An arginine in a loop of HypA, a hydrogenase maturation factor from Desulfatibacillum aliphaticivorans, marks the site studied here, which also takes in nearby strands and a helix. The binder is an antibody Fv, varied step by step. All structures and verdicts on binding come from calculation, and none has been checked by experiment.

Target sequence: MHEMGIALQIAEIAKSAIPKTPADLKVKAVNLRVGKLTAIVPDSLRFCFEIVAKDTPLAEAELNIEEIPIVAVCKECYTETIITDADFSCEKCKSGKLDIISGRELTVSSIEVADPEEMKQAQKKSKKEK

Starting design: VH: EVQLVESGGGLVQPGRSLRLSCAASGFPIYIPDMNWVRQAPGKGLEWVSGIKAYRGYTSYADSVQGRFTISRDNGKNSLYLQMNSLRAEDTALYFCAKEILSGSEGGGLDVWGQGTMVTVSS VL: QSELTQPRSVSGSPGQSVTISCTGSSSNSAVLSDYHWYQQHPGKAPKLLISGNTNRPSGVPDRFSGSKSGNTASLTISGLQAEDEADYYCQSDHLLLPVKVFGTGTDVTVL

In silico complex, binder last:
């Protein structure tokens, strides 16, 4: 549910970013940064994107997802800690007074386009290698 | 005690380059997201570029993409804006600004410098 | 170029309230995040007044308040004072792009 709404927004951004010239460009990839604090499951987002991308210039596009860890900085000693579990404390001084500096990202960083002929040749090569 | 001080502005001819500096005090430059914002004389604020704390990811306004480069030097506690291929429309007061670090609520530029003036004219 | 639209100017008498709107264009409004507000006196750097639609940073008087409804954010100055005469800007982050968007700015005049 949550991932479907996000997939719709990603698709709209990607479609709007396609250069108008030359005409009939297809999107080869959509590059995303997704923070772990978003609780977005990458595979669920990919599934939802496939659904919303059907019958659009995005139909063959990959989602390339960079997962961004939760990084916190201690307010007391400025030590950087990557938070990997439910214990939100400074690894050095054990303070719970942290500033979160990453992990909330949800960003379309770029798209990659190809004309229809380039896309057809990439598909033929990919099918041949399988 | 948190301060930002810009420098490096001046009068330059179109097509030339200029490098702006922003010295930070009272906090490590690499902890918050940092931004450059400009204001043409008598005009509004325009975001120019940002650099994220996480991995130093950079971003740029369309008007400067490919011409400007944001960077930071953690040892000097400073932010930079390298401005190449300058145009008359780049004439502005350039501010360095720090993003707020507060909790689950994002955003907002809570500390600004006084700005450094860049004039691009023949 | 898509921007956040603000009225060019608003005015009020001392003690009255003024409200400044900040509206995304129809193409941008669904993809903008929370709104922030800045005050800028002539010759000075901007100062953050409202963060995250409604939050006042420490040191900002409680006569400044922010709200959001749909694609429109609002800054309200209640109990208008002479020192509130300044330019005011809204700003939002694009929800899914790594860019920031400033409003067109509003000149507040105290009569």
């Amino acid at each position: 549910m949550h991932e479907m709404g996000i997939a719709l927004q990603i698709a709209e951004i990607a479609k709007s970013a396609i250069p108008k010239t030359p005409a009939d460009l297809k999107v080869k990839a959509v590059n995303l940064r997704v923070g772990k604090l978003t609780a977005i499951v990458p595979d669920s987002l990919r599934f939802c994107f496939e659904i919303v991308a059907k019958d659009t210039p995005l139909a063959e596009a990959e989602l390339n997802i960079e997962e961004i860890p939760i990084v916190a900085v201690c307010k007391e000693c400025y030590t950087e800690t990557i938070i990997t579990d439910a214990d939100f404390s400074c690894e050095k001084c054990k303070s719970g007074k942290l500033d979160i500096i990453s992990g909330r990202e949800l960003t379309v960083s770029s798209i990659e386009v190809a004309d229809p002929e380039e896309m057809k040749q990439a598909q033929k090569k990919s099918k041949k290698e399988k | 005690e948190v301060q930002l001080v810009e420098s490096g502005g001046g009068l330059v001819q179109p097509g030339r380059s200029l490098r702006l500096s922003c010295a930070a005090s009272g906090f490590p430059i690499y902890i918050p997201d940092m931004n450059w914002v400009r204001q043409a004389p008598g005009k509004g604020l325009e975001w120019v570029s940002g650099i994220k704390a996480y991995r130093g990811y950079t971003s740029y306004a369309d008007s400067v993409q490919g011409r400007f480069t944001i960077s930071r030097d953690n040892g000097k506690n400073s932010l930079y804006l390298q401005m190449n291929s300058l145009r008359a429309e780049d004439t502005a007061l350039y501010f360095c600004a720090k993003e707020i670090l507060s909790g689950s609520e994002g955003g907002g530029l809570d500390v600004w410098g006084q700005g450094t003036m860049v004039t691009v004219s023949s | 170029q898509s921007e956040l639209t603000q009225p060019r100017s608003v005015s009020g008498s001392p003690g009255q309230s003024v409200t400044i709107s900040c509206t995304g264009s129809s193409s941008n409004s669904a993809v903008l995040s929370d709104y922030h507000w800045y005050q800028q006196h002539p010759g000075k750097a901007p100062k953050l007044l409202i963060s995250g639609n409604t939050n006042r940073p420490s040191g900002v008087p409680d006569r400044f308040s922010g709200s959001k409804s749909g694609n429109t954010a609002s800054l309200t100055i209640s109990g208008l004072q002479a020192e509130d005469e300044a330019d005011y800007y809204c700003q939002s982050d694009h929800l899914l792009l790594p860019v920031k968007v400033f409003g067109t700015g509003t000149d507040v005049t105290v009569l």

Numbering runs sequentially along each chain and follows no antibody scheme. Binder residues carry the label VH or VL, and unlabelled residues belong to HypA. Each variant is built on and compared with the reference, the best design so far.

What does VL L97S, in CDR-L3, do to the starting design?

Result: It is predicted to weaken binding and is dropped. VL Leu97 rests against Ile13 in the helix and Val108 in a strand, whereas serine only grazes Leu106. A small polar side chain probably covers this hydrophobic patch poorly.

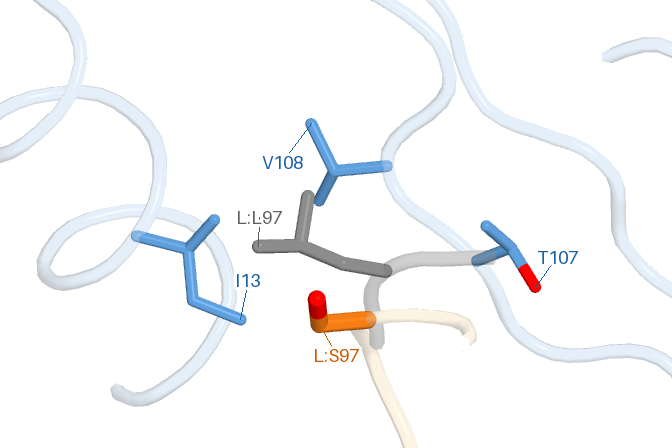
VL L97S beside Ile13, Thr107 and Val108, with the old side chain gray, the new one orange and target residues blue. Here and below, any dashes link polar atoms that lie close in one sampled model; the description keeps to bonds found in a majority of the models.

How does VH S104P/G106V fare in CDR-H3?

Result: The pair is predicted to be beneficial and becomes the reference. VH Ser104 only brushes Arg104, the loop arginine, while the proline forms a backbone hydrogen bond with it. VH position 106 has no steady contact before or after. Both mutations restrict backbone motion and may steady the loop, but their effects are not separated.

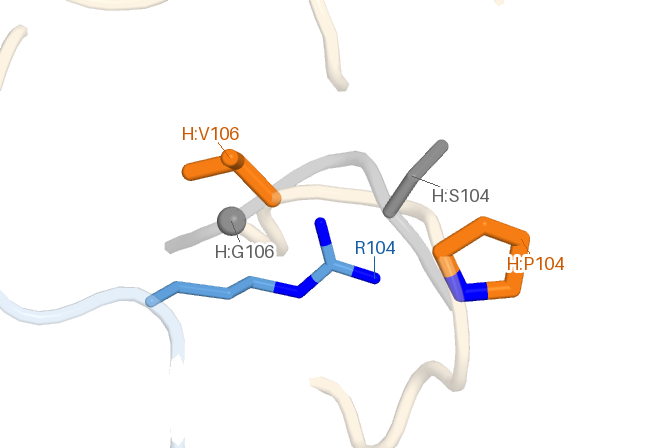
VH S104P/G106V with Arg104 of the target.

What happens when VH G103Y puts a ring into the same loop?

Result: It is predicted to be neutral, so glycine stays. The backbone hydrogen bond from VH Gly103 to Arg104 disappears, and tyrosine finds no lasting partner. That bond seems dispensable, perhaps because VH Pro104 also holds the arginine.

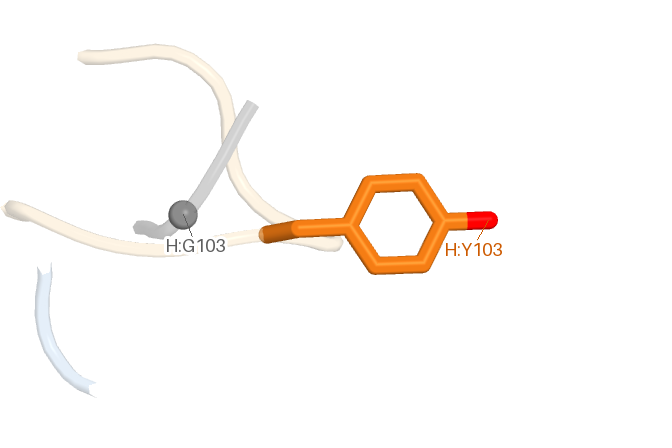
VH G103Y, with the old binder laid onto the new pose.

What comes of the hydrophobic exchanges VH I31M/VL L97I?

Result: They are computed to be strongly unfavorable and are discarded. VH Met31, in CDR-H1, keeps the contact with Val73 and reaches Asp99, which VH Leu101 ceases to touch. VL Ile97 still meets Ile13. These modest shifts do not explain so large a drop, and neither mutation can be blamed alone.

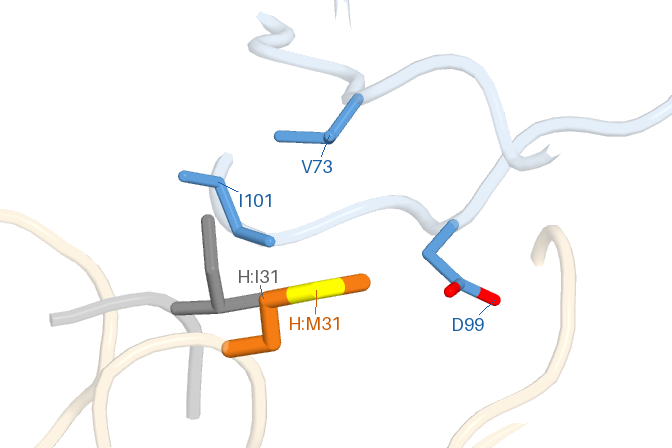
VH I31M with Val73, Asp99 and Ile101.

How does the isomer swap VL L96I compare?

Result: The calculation disfavors it, and leucine stays. VL Leu96 nestles among Gln9, Ile10, Ile13 and Leu106 and pairs its backbone with that of Val108. Isoleucine touches Val108 but loses both that hydrogen bond and the Ile10 contact. Branching nearer the main chain may spoil the fit.

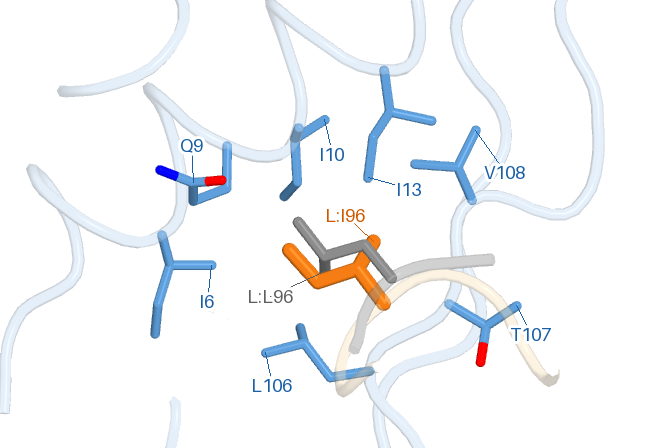
VL L96I among Gln9, Ile10, Ile13, Leu106 and Val108.

What is the effect of VH Y57L in CDR-H2?

Result: It is predicted to be deleterious and is not kept. VH Tyr57 lies against Arg33 and Glu66 and hydrogen-bonds to the latter. Leucine hardly reaches Arg33, and VH Arg55 now sits near that like charge. An aromatic ring with a hydroxyl probably suits this charged patch better.

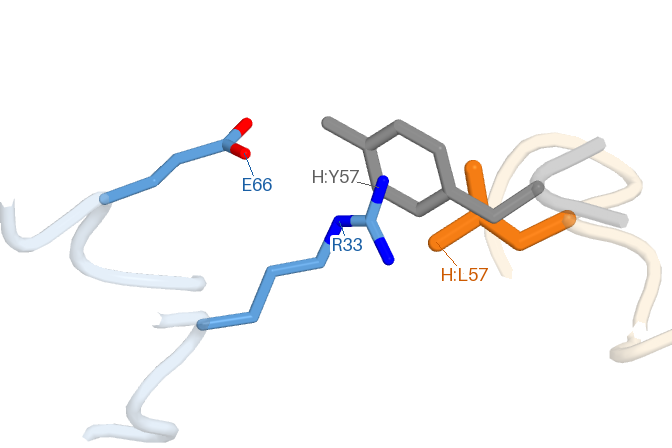
VH Y57L beside Arg33 and Glu66.

What follows when VH I100D adds a charge to CDR-H3?

Result: The mutation is predicted to strengthen binding and is carried forward. Neither residue steadily touches HypA, so the effect is presumably indirect. Next door, VH Leu101 gains a main-chain hydrogen bond with the backbone of target Ile100. VH Ile31 picks up Tyr78, and VH Tyr54 trades Pro69 and Val71 for Ile101, while VH Tyr57 gives up its hydrogen bond to Glu66.

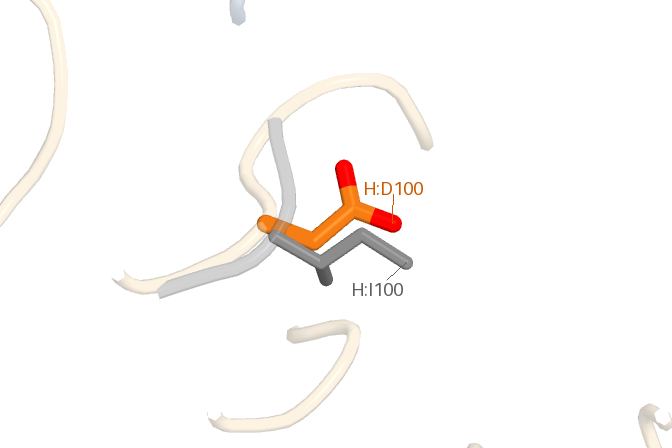
VH I100D, with the old binder superimposed on the new pose.

How does CDR-L1 respond to VL S27P/V31N?

Result: The pair is computed to be unfavorable, leaving the reference unchanged. Proline loses the backbone hydrogen bond of VL Ser27 to Gln9. Asparagine keeps the contact of VL Val31 with Gln9 but not with Ile6, plausibly a poor partner for an amide. VL Ala30 also leaves Gly5, VH Ile31 leaves Tyr78, and VH Tyr54 leaves Ile101.

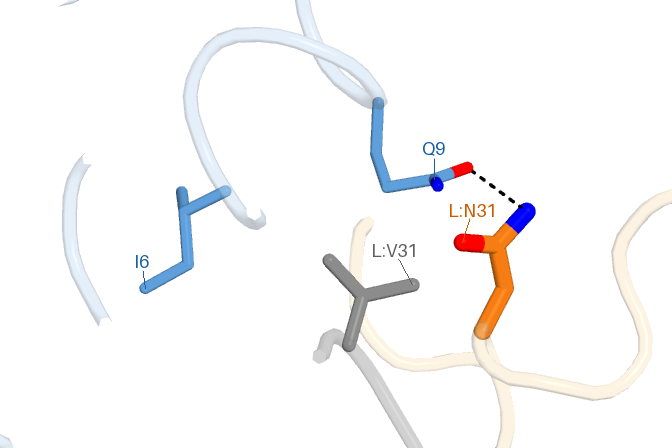
VL V31N next to Ile6 and Gln9.

Where does VH L101A/S102K stand against the reference?

Result: It is predicted to weaken binding greatly and is set aside. Alanine retains the Asp99 contact and backbone pairing of VH Leu101, but loses Ile101 and the hydrogen bond to Arg104. VH Ser102 only skims Lys75, Leu98 and Asp99, whereas lysine brings a like charge near Lys75. The same outlying contacts vanish as in the previous step. Lost packing and repulsion could both contribute.

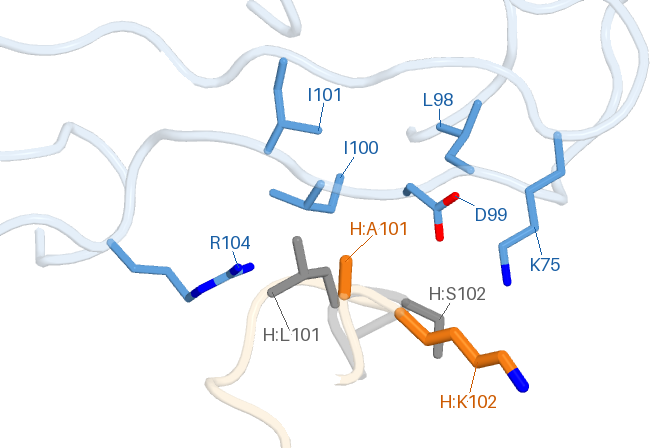
VH L101A/S102K with Lys75, Asp99, Ile100, Ile101 and Arg104.

What about the opposite charge, VH S102E?

Result: It is predicted to be deleterious, so serine remains. Glutamate forms a salt bridge with Lys75, but the backbone pairing of VH Leu101 with Ile100 is lost. VH Ile31 leaves Tyr78, and VH Tyr54 returns from Ile101 to Pro69 and Val71. The bridge apparently fails to repay the loss of the arrangement that came with VH I100D.

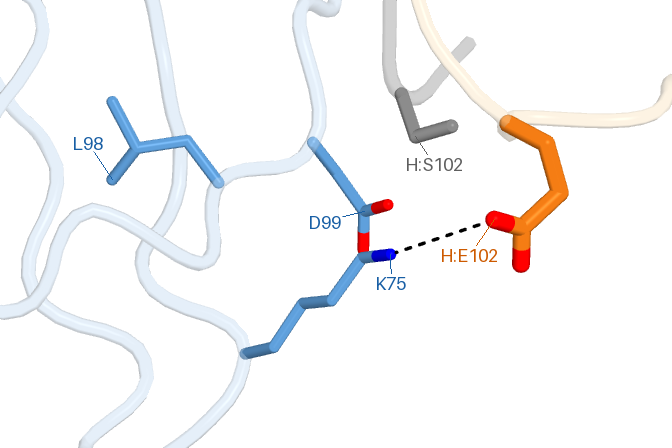
VH S102E near Lys75, Leu98 and Asp99.

How does the calculation treat VH Y54R/L101F?

Result: It strongly disfavors the pair, and the reference stands. VH Tyr54 had covered Ile68, Ile101 and Ser102, with VH Leu101 also against Ile101. The variant cannot be placed reliably on HypA, so there are no new contacts to explain the outcome.

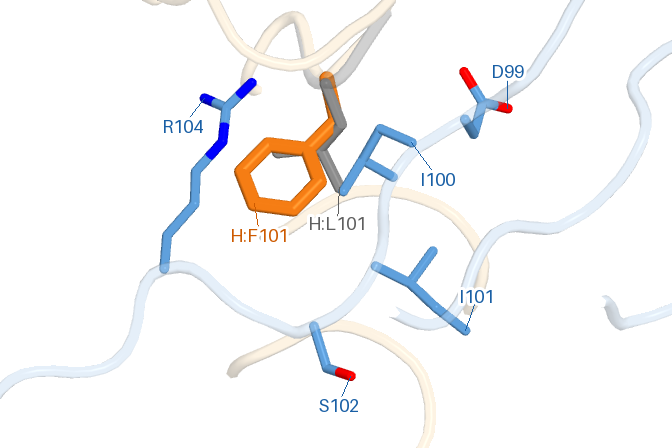
VH L101F with Asp99, Ile100, Ile101, Ser102 and Arg104.

What does VH Y54D do on its own?

Result: It is computed to be highly unfavorable and is rejected. Aspartate keeps Ser102 and forms a salt bridge with Arg33, but abandons Ile68 and Ile101 and approaches the negative Glu105. VH Arg55 also nears Arg33, and VH Ile31 loses Tyr78. The ring's hydrophobic coverage seems worth more than an ion pair amid competing charges.

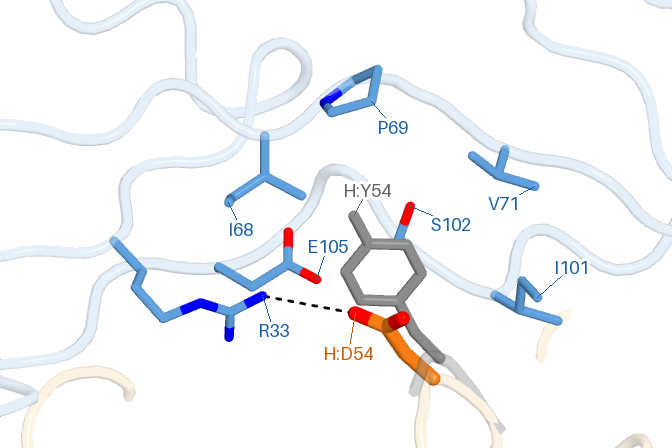
VH Y54D among Arg33, Ile68, Ile101, Ser102 and Glu105.

What is the verdict on VH Y30S/VL P98D?

Result: The calculation favors the pair, which becomes the reference. VH position 30 has no steady contact as either residue, and VL Asp98 only brushes Thr107, on which the proline had rested. The contacts do not account for the gain or show which mutation supplies it.

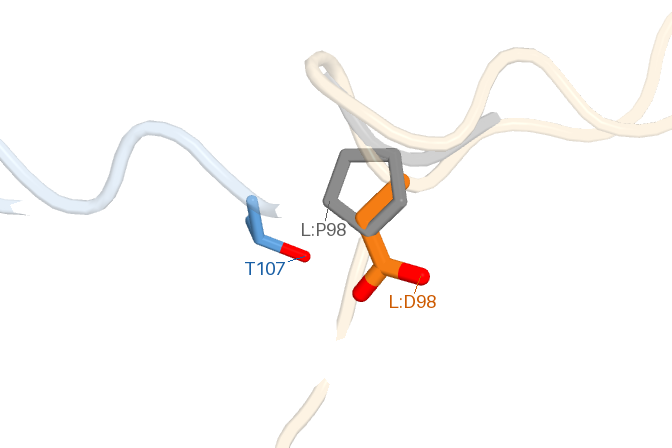
VL P98D beside Thr107.

How does VH V106G/VL N28S, which restores an earlier glycine, turn out?

Result: Predicted binding is about unchanged, and the reference is retained. Old and new residues alike make only glancing contact, with Arg104 from VH and Gln9 from VL. Elsewhere, VH Ser102 gains a hydrogen bond to Lys75 and VH Pro104 meets Leu37. This hints that proline mattered more in VH S104P/G106V, though the accompanying VL mutation leaves doubt.

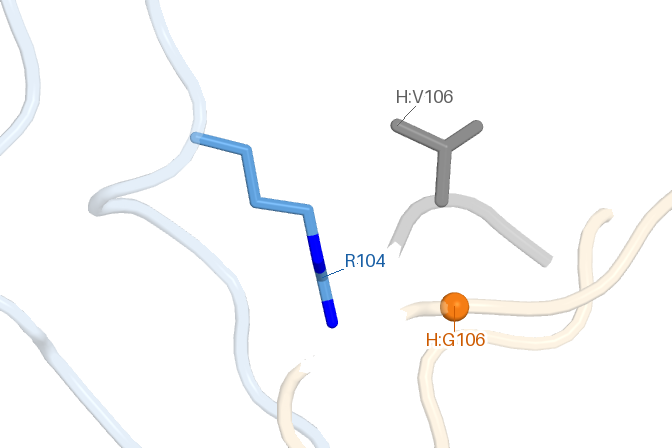
VH V106G near Arg104.

What happens with VH A53V/S102G?

Result: The pair is predicted to weaken binding and is not adopted. Valine touches Ile101 just as VH Ala53 does, while glycine at VH position 102 skims Leu98, Asp99 and Arg104 but no longer Lys75. VH Pro104 gains Phe88, yet VH Pro28 loses Tyr78 and VH Ile31 loses Val73 and Asp99. Either added bulk or a looser loop may displace CDR-H1.

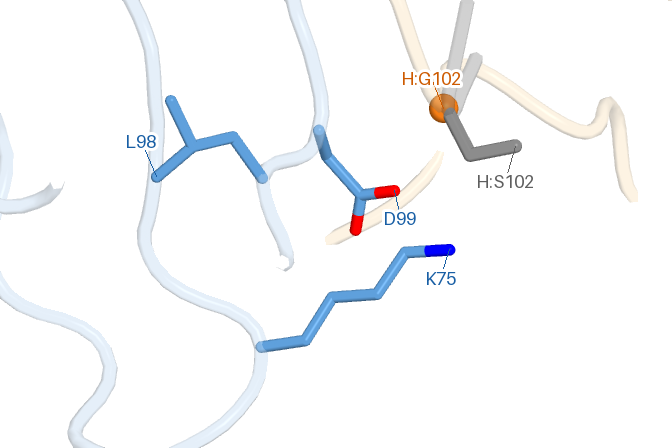
VH S102G with Lys75, Leu98 and Asp99.

The best design of the series carries VH Y30S/I100D/S104P/G106V and VL P98D. It is computed to be far more favorable than the start, and its interface is modelled with confidence.

Final design: VH: EVQLVESGGGLVQPGRSLRLSCAASGFPISIPDMNWVRQAPGKGLEWVSGIKAYRGYTSYADSVQGRFTISRDNGKNSLYLQMNSLRAEDTALYFCAKEDLSGPEVGGLDVWGQGTMVTVSS VL: QSELTQPRSVSGSPGQSVTISCTGSSSNSAVLSDYHWYQQHPGKAPKLLISGNTNRPSGVPDRFSGSKSGNTASLTISGLQAEDEADYYCQSDHLLLDVKVFGTGTDVTVL

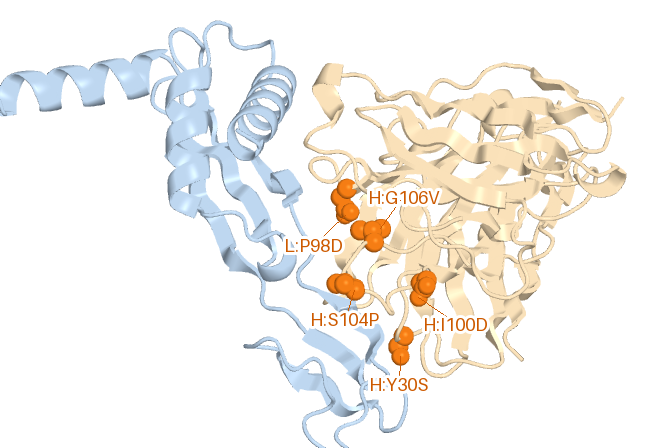
The final complex, with HypA pale blue, the binder pale orange and side chains that differ from the start as orange spheres.

Against HypA, the predictions favor closely fitted hydrophobic side chains backed by main-chain hydrogen bonds. At the helix and neighboring strand, they prefer leucine at VL positions 96 and 97, with VL Leu96 pairing its backbone with Leu106 and Val108. They also favor keeping VL Ser27 and VL Val31 near Gln9.

Around Ile101, they favor aromatic VH Tyr54, small VH Ala53 and aliphatic VH Leu101, whose backbone pairs with Ile100, apparently helped by VH Asp100. VH Pro28 and VH Ile31 cover Tyr78, VH Tyr57 lies on Arg33, and VH Arg55 forms a salt bridge with Glu66. Arg104 is held through backbone hydrogen bonds by CDR-H3, including VH Pro104. Several of these preferences rest only on paired mutations or modelled contacts.

The predictions argue against isoleucine at VL position 96, serine at VL position 97, leucine at VH position 57, and charges at VH positions 54 and 102, where even a new salt bridge comes with lost packing or backbone pairing.